Interviewer: The target is an IrrE N-terminal-like domain-containing protein from a Nanoarchaeota archaeon.

Target sequence: MTGNTLLSMIMERPIRLEFNESLQFLAPYFGIQISEVKNPVITLLDTIPGFIPPNEIILPQTVYDKEAISHEAGHFLHYNVNPGAFESEDPSSRIGSEIVAYNSSFVYTFMNPEDVNISQERMSKADDVHRESYLIALELFRKYGGEKISELARHDISNVLCEAKRLLE

Starting minibinder: MREEFRELYEELMEATPEELAEHAEELAELYVEAIRGNNKEVREMMRELAEKLAEVDPEFARVIMYNLDQMER

Modelled complex:
């Protein structure tokens, strides 16, 4: 990729600042001190956001998006309290990790649960994992804010969906 | 704080589009304030600078203006 374009130089700065702020803000919700966690490596690429264990964060260099940035911060923090959560890519494990990440991004991004706007376009485009995890995380956010993040992050990842549903009962 | 950004903007607007493209650090400083600081006045300054840069770097201008537009409600 181009590492010296004006665009990348300008976009990188607010994205890195936002990611670092999201880590500082979210770390207490995971019950950890960010000073005790190894530094993540942020890679800006013209691609979708992602987290690659143990510490690589992929963020698009053309879009400044607090939700996407904090979502990946959530994955990173989740890995640091529960590395085993990222050992499997089966659907139940992925739903579990996405619930935690979406709950984190909601807590960071929105002052009030009412501010979250569910797009019908987003729901129709999402695969089953992202659709279900998003909706469950939104219900958790509405009922508990971030109060259950630490508990859910530490659960056996294949059980996070069941536990989330129990909390919402 | 507003005066510091206004002075920076005024200096940058005096540059040609080619010269302006060489001021990445200053542009980044304004962009951070426009987008993370949610400063409407600086957002308009940055928009004008991006429009000026469209002549030499249309991709930059398009991306920056897109992200600034997402700040508007």
């Amino acid at each position: 990729m181009t590492g010296n374009t004006l665009l990348s130089m300008i976009m990188e700065r607010p994205i890195r600042l936002e990611f670092n702020e999201s880590l500082q803000f979210l770390a207490p919700y995971f019950g950890i001190q960010i000073s005790e966690v190894k530094n993540p490596v942020i890679t800006l690429l013209d691609t979708i956001p992602g987290f690659i264990p143990p510490n690589e964060i992929i963020l698009p260099q053309t879009v400044y998006d607090k939700e996407a940035i904090s979502h990946e911060a959530g994955h990173f923090l989740h890995y640091n309290v529960n590395p085993g959560a990222f050992e499997s890519e089966d659907p139940s494990s992925r739903i579990g990790s996405e619930i935690v990440a979406y709950n984190s991004s909601f807590v960071y991004t929105f002052m009030n649960p009412e501010d979250v706007n569910i797009s019908q376009e987003r729901m129709s485009k999402a695969d089953d994992v992202h659709r279900e995890s998003y909706l469950i995380a939104l219900e958790l956010f509405r009922k508990y804010g971030g109060e259950k993040i630490s508990e859910l992050a530490r659960h056996d990842i294949s059980n996070v969906l069941c536990e989330a549903k129990r909390l919402l009962e | 704080m507003r005066e510091e950004f206004r002075e920076l903007y005024e200096e940058l607007m005096e540059a040609t589009p080619e010269e302006l493209a060489e001021h990445a650090e200053e542009l980044a400083e304004l962009y951070v304030e426009a987008i993370r600081g949610n400063n409407k006045e600086v957002r308009e300054m940055m928009r004008e600078l991006a429009e000026k840069l469209a002549e030499v770097d249309p991709e930059f201008a398009r991306v920056i203006m897109y992200n600034l537009d997402q700040m508007e409600r």

Designer: Every structure and binding outcome here is predicted from a model, not measured.

Interviewer: What happens with V32L, E51K and I64M?

Designer: Predicted affinity falls sharply. The binder's Leu32 keeps valine's partners, target Arg13, Pro14 and Leu17, while its Met64 settles against target Ile10 and its Lys51 has no steady partner. However, binder Glu25 loses its salt bridge to Arg13. Leucine may nudge the helix aside, but no swap is isolated.

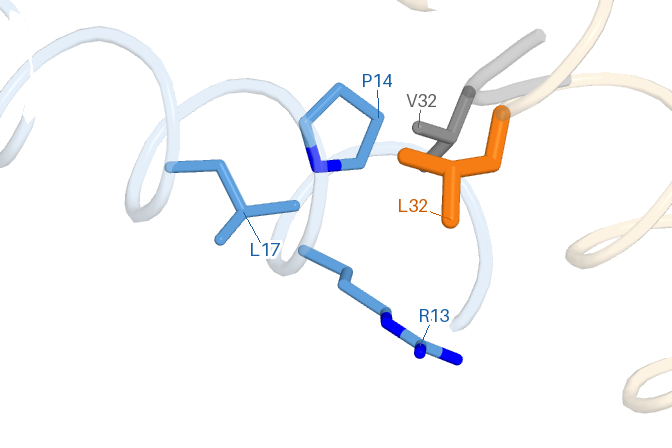
V32L beside target Arg13, Pro14 and Leu17, with the old side chain gray, the new one orange and target residues blue. The close-ups each come from a single predicted structure, whose polar contacts are dashed; only those that persist from model to model count as bonds in the text.

Interviewer: And F60Y, in the binder's fifth helix?

Designer: It ranks worse than the start. Phenylalanine lies against target Leu6, Leu7 and Ile10. Tyrosine hydrogen-bonds to the target's Asn4 backbone and keeps Leu7, but trades Leu6 and Ile10 for Ser8 and Met11. The new bond apparently does not repay leaving those greasy partners.

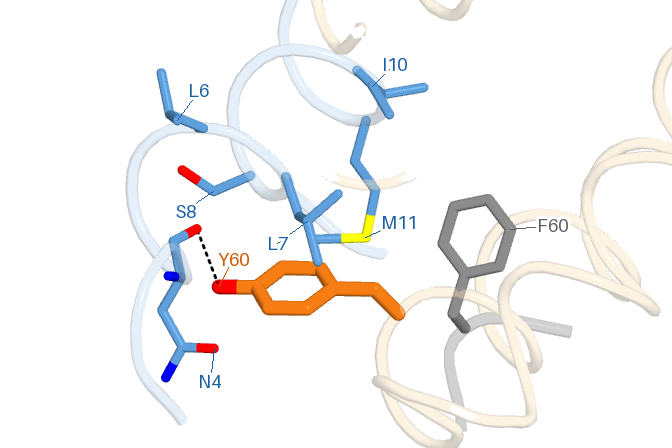
F60Y with target Asn4, Leu6, Leu7 and Ile10.

Interviewer: How about A24S, A28F and L53E?

Designer: The design ranks far worse. In the binder's third helix, Ser24 still touches target Met9, but Phe28 leaves target Ile10 for Pro14 and Leu17, apparently crowding binder Val32. Binder Glu53 also puts a charge near the target's nonpolar Leu6. Either could hurt.

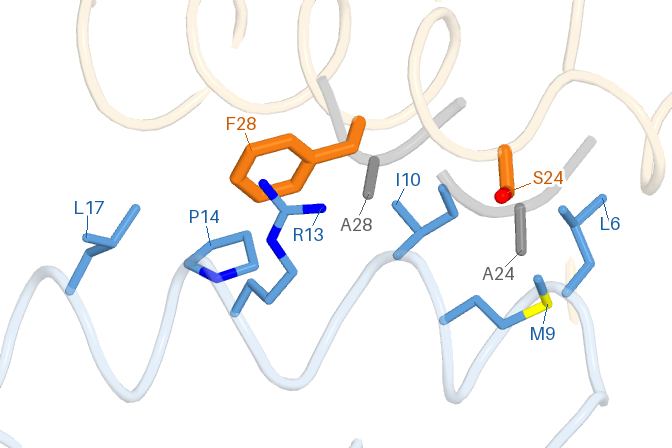
A28F and A24S with target Met9, Ile10, Pro14 and Leu17.

Interviewer: What about A28T, I35V and N39D?

Designer: Predicted affinity rises, making this the best design so far. Binder Thr28 keeps alanine's contacts with target Ile10 and Arg13, and binder Val35 keeps isoleucine's with target Pro14 and Tyr64. Asp39, in a binder loop, has no steady target contact. The contacts don't explain the gain, and all three swaps carry forward.

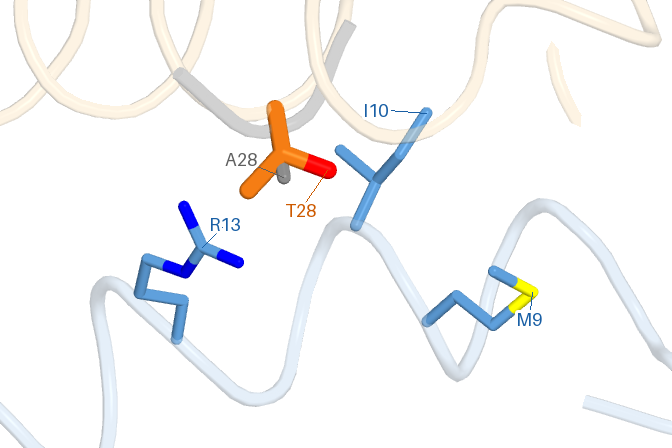
A28T near target Met9, Ile10 and Arg13.

Interviewer: From there, E29Q, V32F and V35A?

Designer: This ranks far worse, and the model cannot place the binder reliably. Binder Glu29 only grazed target Arg13, but both valines covered target Pro14. Enlarging one while shrinking the other may spoil that fit.

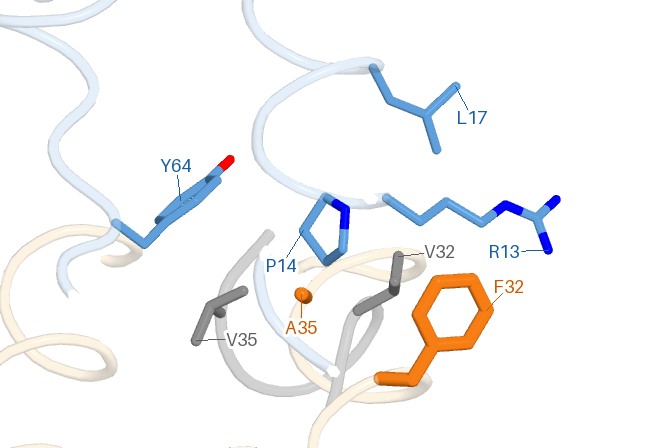
V32F and V35A with target Arg13, Pro14, Leu17 and Tyr64.

Interviewer: What does Y31I do?

Designer: Predicted affinity falls steeply. The binder's tyrosine spans target Ile10, Met11 and Pro14, whereas isoleucine reaches only Ile10. The salt bridge to target Arg13 goes too. Being hydrophobic seems insufficient without the ring's breadth.

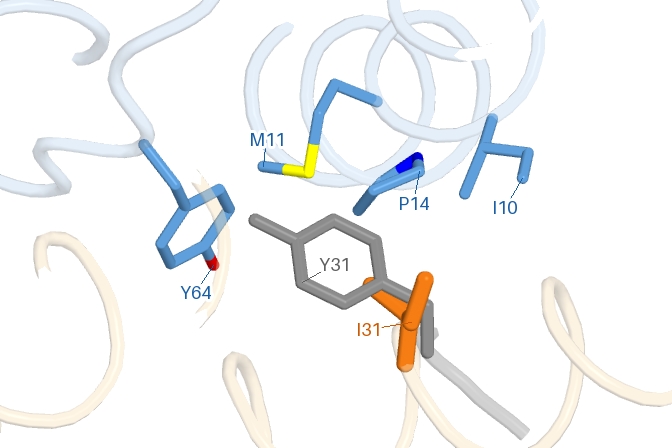
Y31I with target Ile10, Met11 and Pro14.

Interviewer: And F60V?

Designer: It ranks better and becomes the best design so far. Valine gives up target Ile10 but holds Leu6 and Leu7. Meanwhile, binder Thr28 gains a hydrogen bond to the target's Met9 backbone, binder Leu53 meets Leu6, and binder Arg36 regains target Tyr64. The smaller side chain plausibly lets the helices seat more closely.

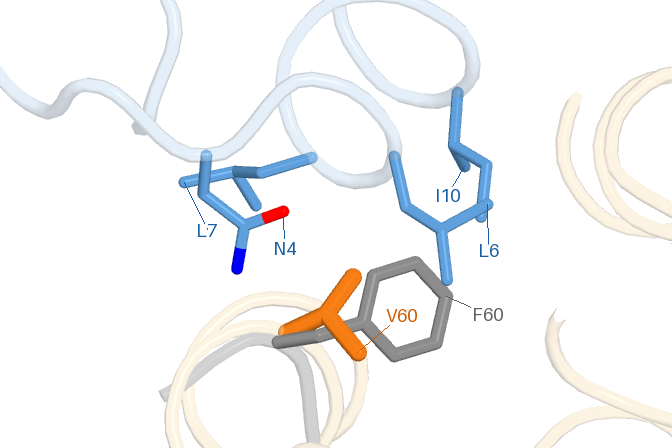
F60V with target Leu6, Leu7 and Ile10.

Interviewer: With valine kept, what about E25D, T28Y and D57S?

Designer: Predicted affinity falls a long way. Binder Asp25 still pairs with target Arg13, but binder Tyr28 loses the Met9 backbone bond and the Ile10 contact. In a binder loop, Ser57 drops aspartate's hydrogen bond to target Asn4. A ring at 28 again looks too bulky, though the swaps aren't separated.

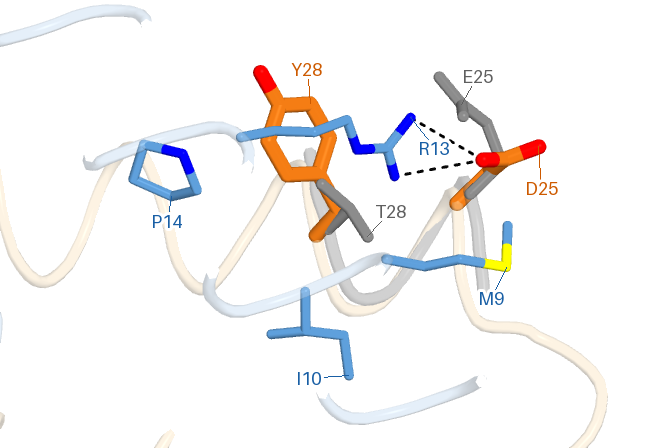
T28Y and E25D with target Met9, Ile10, Arg13 and Pro14.

Interviewer: How do E25S, V63M and I64L fare?

Designer: They rank worse than the best design so far. Binder Ser25 cannot form the salt bridge with target Arg13. Binder Met63 keeps target Leu7 but loses Met11 and Thr62, and binder Leu64 exchanges Met11 for Leu7. Thinner coverage of Met11 may contribute.

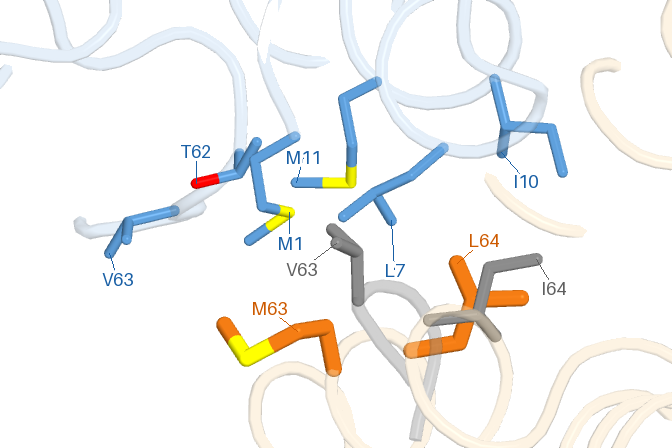
V63M and I64L with target Leu7, Ile10, Met11 and Thr62.

Interviewer: And I64L with E25D and Y66F?

Designer: Predicted affinity is about level, so these swaps aren't kept. Binder Leu64 touches only target Ile10, Asp25 loses the salt bridge, and Phe66 has no steady partner where tyrosine made only glancing contact. Binder Arg36 gains a hydrogen bond to target Tyr64. The bridge seems dispensable here, which casts some suspicion on V63M in the previous step.

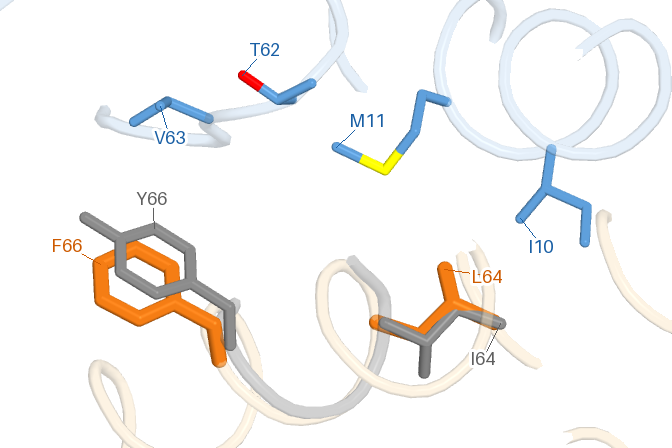
I64L and Y66F with target Ile10, Met11, Thr62 and Val63.

Interviewer: What comes of A21T, V35W and R36M?

Designer: The result ranks far worse. Binder Thr21 rests on target Leu6, and binder Trp35 leaves target Pro14 while hydrogen-bonding to Glu18 and Tyr64. But binder Met36 loses arginine's salt bridges to target Glu18 and Glu21, along with its packing. Those losses probably outweigh the new bonds.

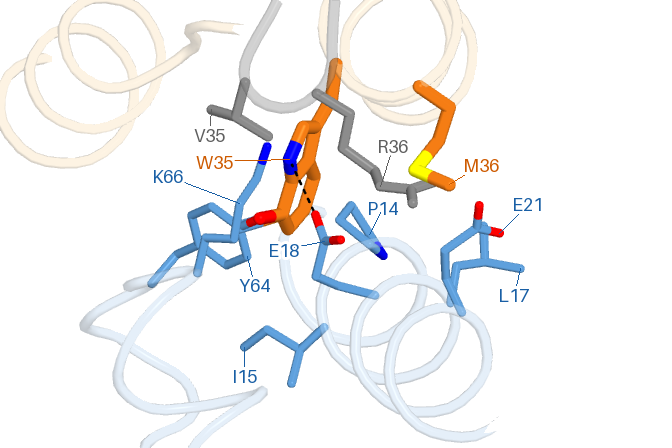
V35W and R36M with target Pro14, Glu18, Glu21 and Tyr64.

Interviewer: What about Y31R?

Designer: Predicted affinity falls heavily, and no dependable pose emerges. Arginine is long enough, but its charge probably suits the nonpolar patch of target Ile10, Met11 and Pro14 poorly.

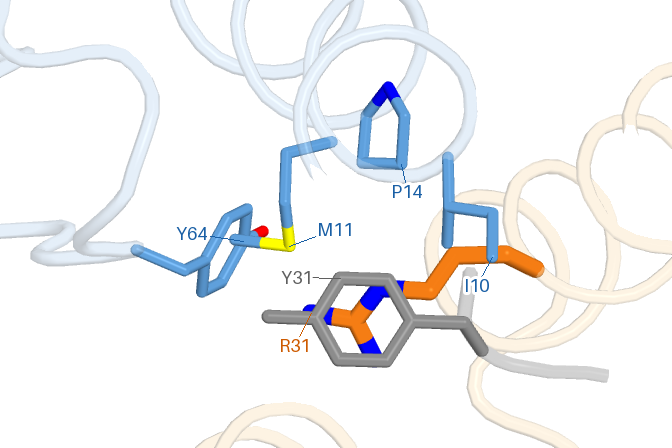
Y31R with target Ile10, Met11 and Pro14.

Interviewer: And L53F, in the binder's fourth helix?

Designer: That ranks far worse. Phenylalanine still touches target Leu6, but binder Thr28 loses its bond to the target backbone and binder Glu59 leaves target Leu7. The ring may disturb how the binder's helices sit together.

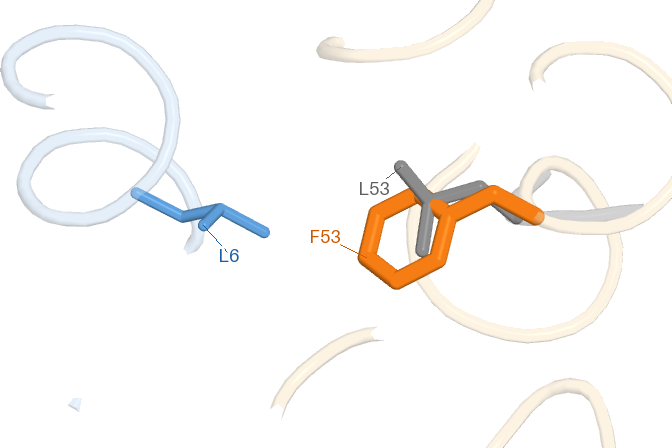
L53F beside target Leu6.

Interviewer: What happens with E25R, E29R and L53P?

Designer: Predicted affinity falls sharply, with no trustworthy model of the complex. The binder's two glutamates near target Arg13 become positive, inviting repulsion, and proline could break its fourth helix. The causes can't be separated.

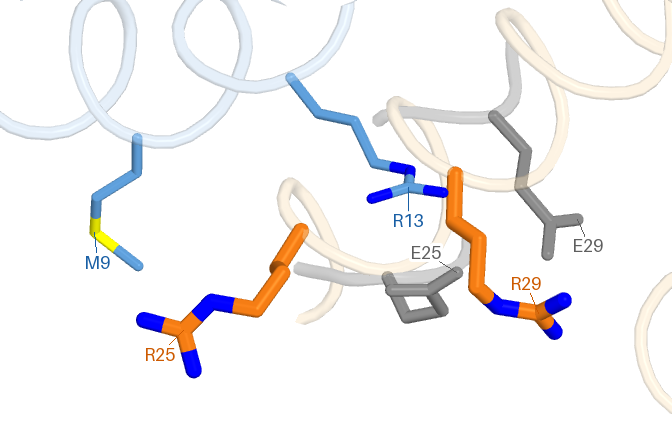
E25R and E29R with target Met9 and Arg13.

Interviewer: How does R36D do?

Designer: It ranks far worse. The binder's arginine lies along target Pro14, Leu17 and Tyr64 and pairs with Glu18 and Glu21. Aspartate loses all that and brings a negative charge near Glu18. With no other swap involved, this suggests that length and positive charge belong here.

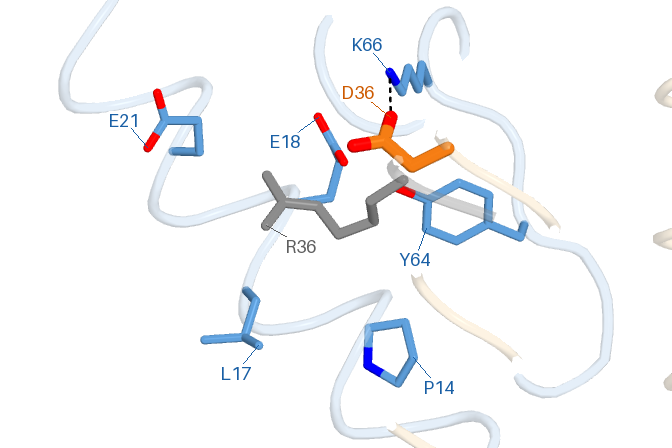
R36D with target Leu17, Glu18, Glu21 and Tyr64.

Interviewer: And L53S?

Designer: Predicted affinity falls steeply. Serine loses target Leu6, and binder Thr28's backbone bond disappears, as it does with phenylalanine. Since larger and smaller replacements both rank far worse, leucine's particular fit seems to matter.

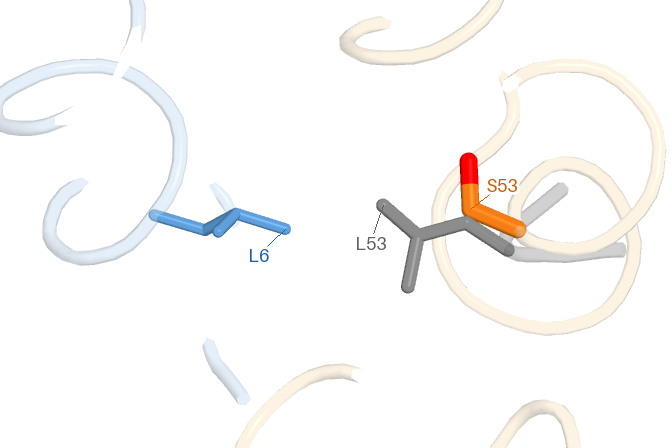
L53S beside target Leu6.

Interviewer: Which design is best overall?

Designer: The one carrying A28T, I35V, N39D and F60V. It ranks better than the start and has a confidently predicted interface.

Final sequence: MREEFRELYEELMEATPEELAEHAEELTELYVEAVRGNDKEVREMMRELAEKLAEVDPEVARVIMYNLDQMER

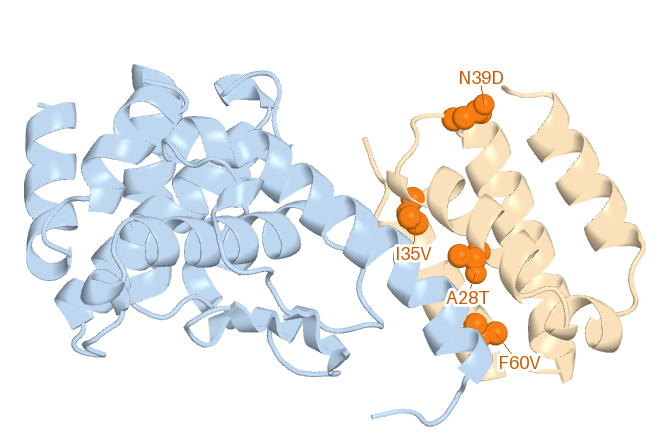
The final complex, with the target pale blue, the binder pale orange and side chains changed from the start as orange spheres.

Interviewer: So what does this target want from a binder?

Designer: The predictions favor close-fitting nonpolar cover along the target helix from Leu6 to Leu17. On the binder, that means Tyr31 across target Ile10, Met11 and Pro14, Leu53 against target Leu6, and compact Val60 over Leu6 and Leu7. Less certainly, they favor small side chains at binder positions 28, 32 and 35, and valine at 63.

Among polar contacts, they favor binder Arg36 facing target Glu18 and Glu21, while the salt bridge from binder Glu25 looks more negotiable. Binder Thr28, Asp57, Glu59 and Asn67 add hydrogen bonds, though their individual worth is untested.

The predictions argue against rings at binder positions 28, 53 and 60, a shortened or charged side chain at 31, a polar one at 53, and a negative charge at 36.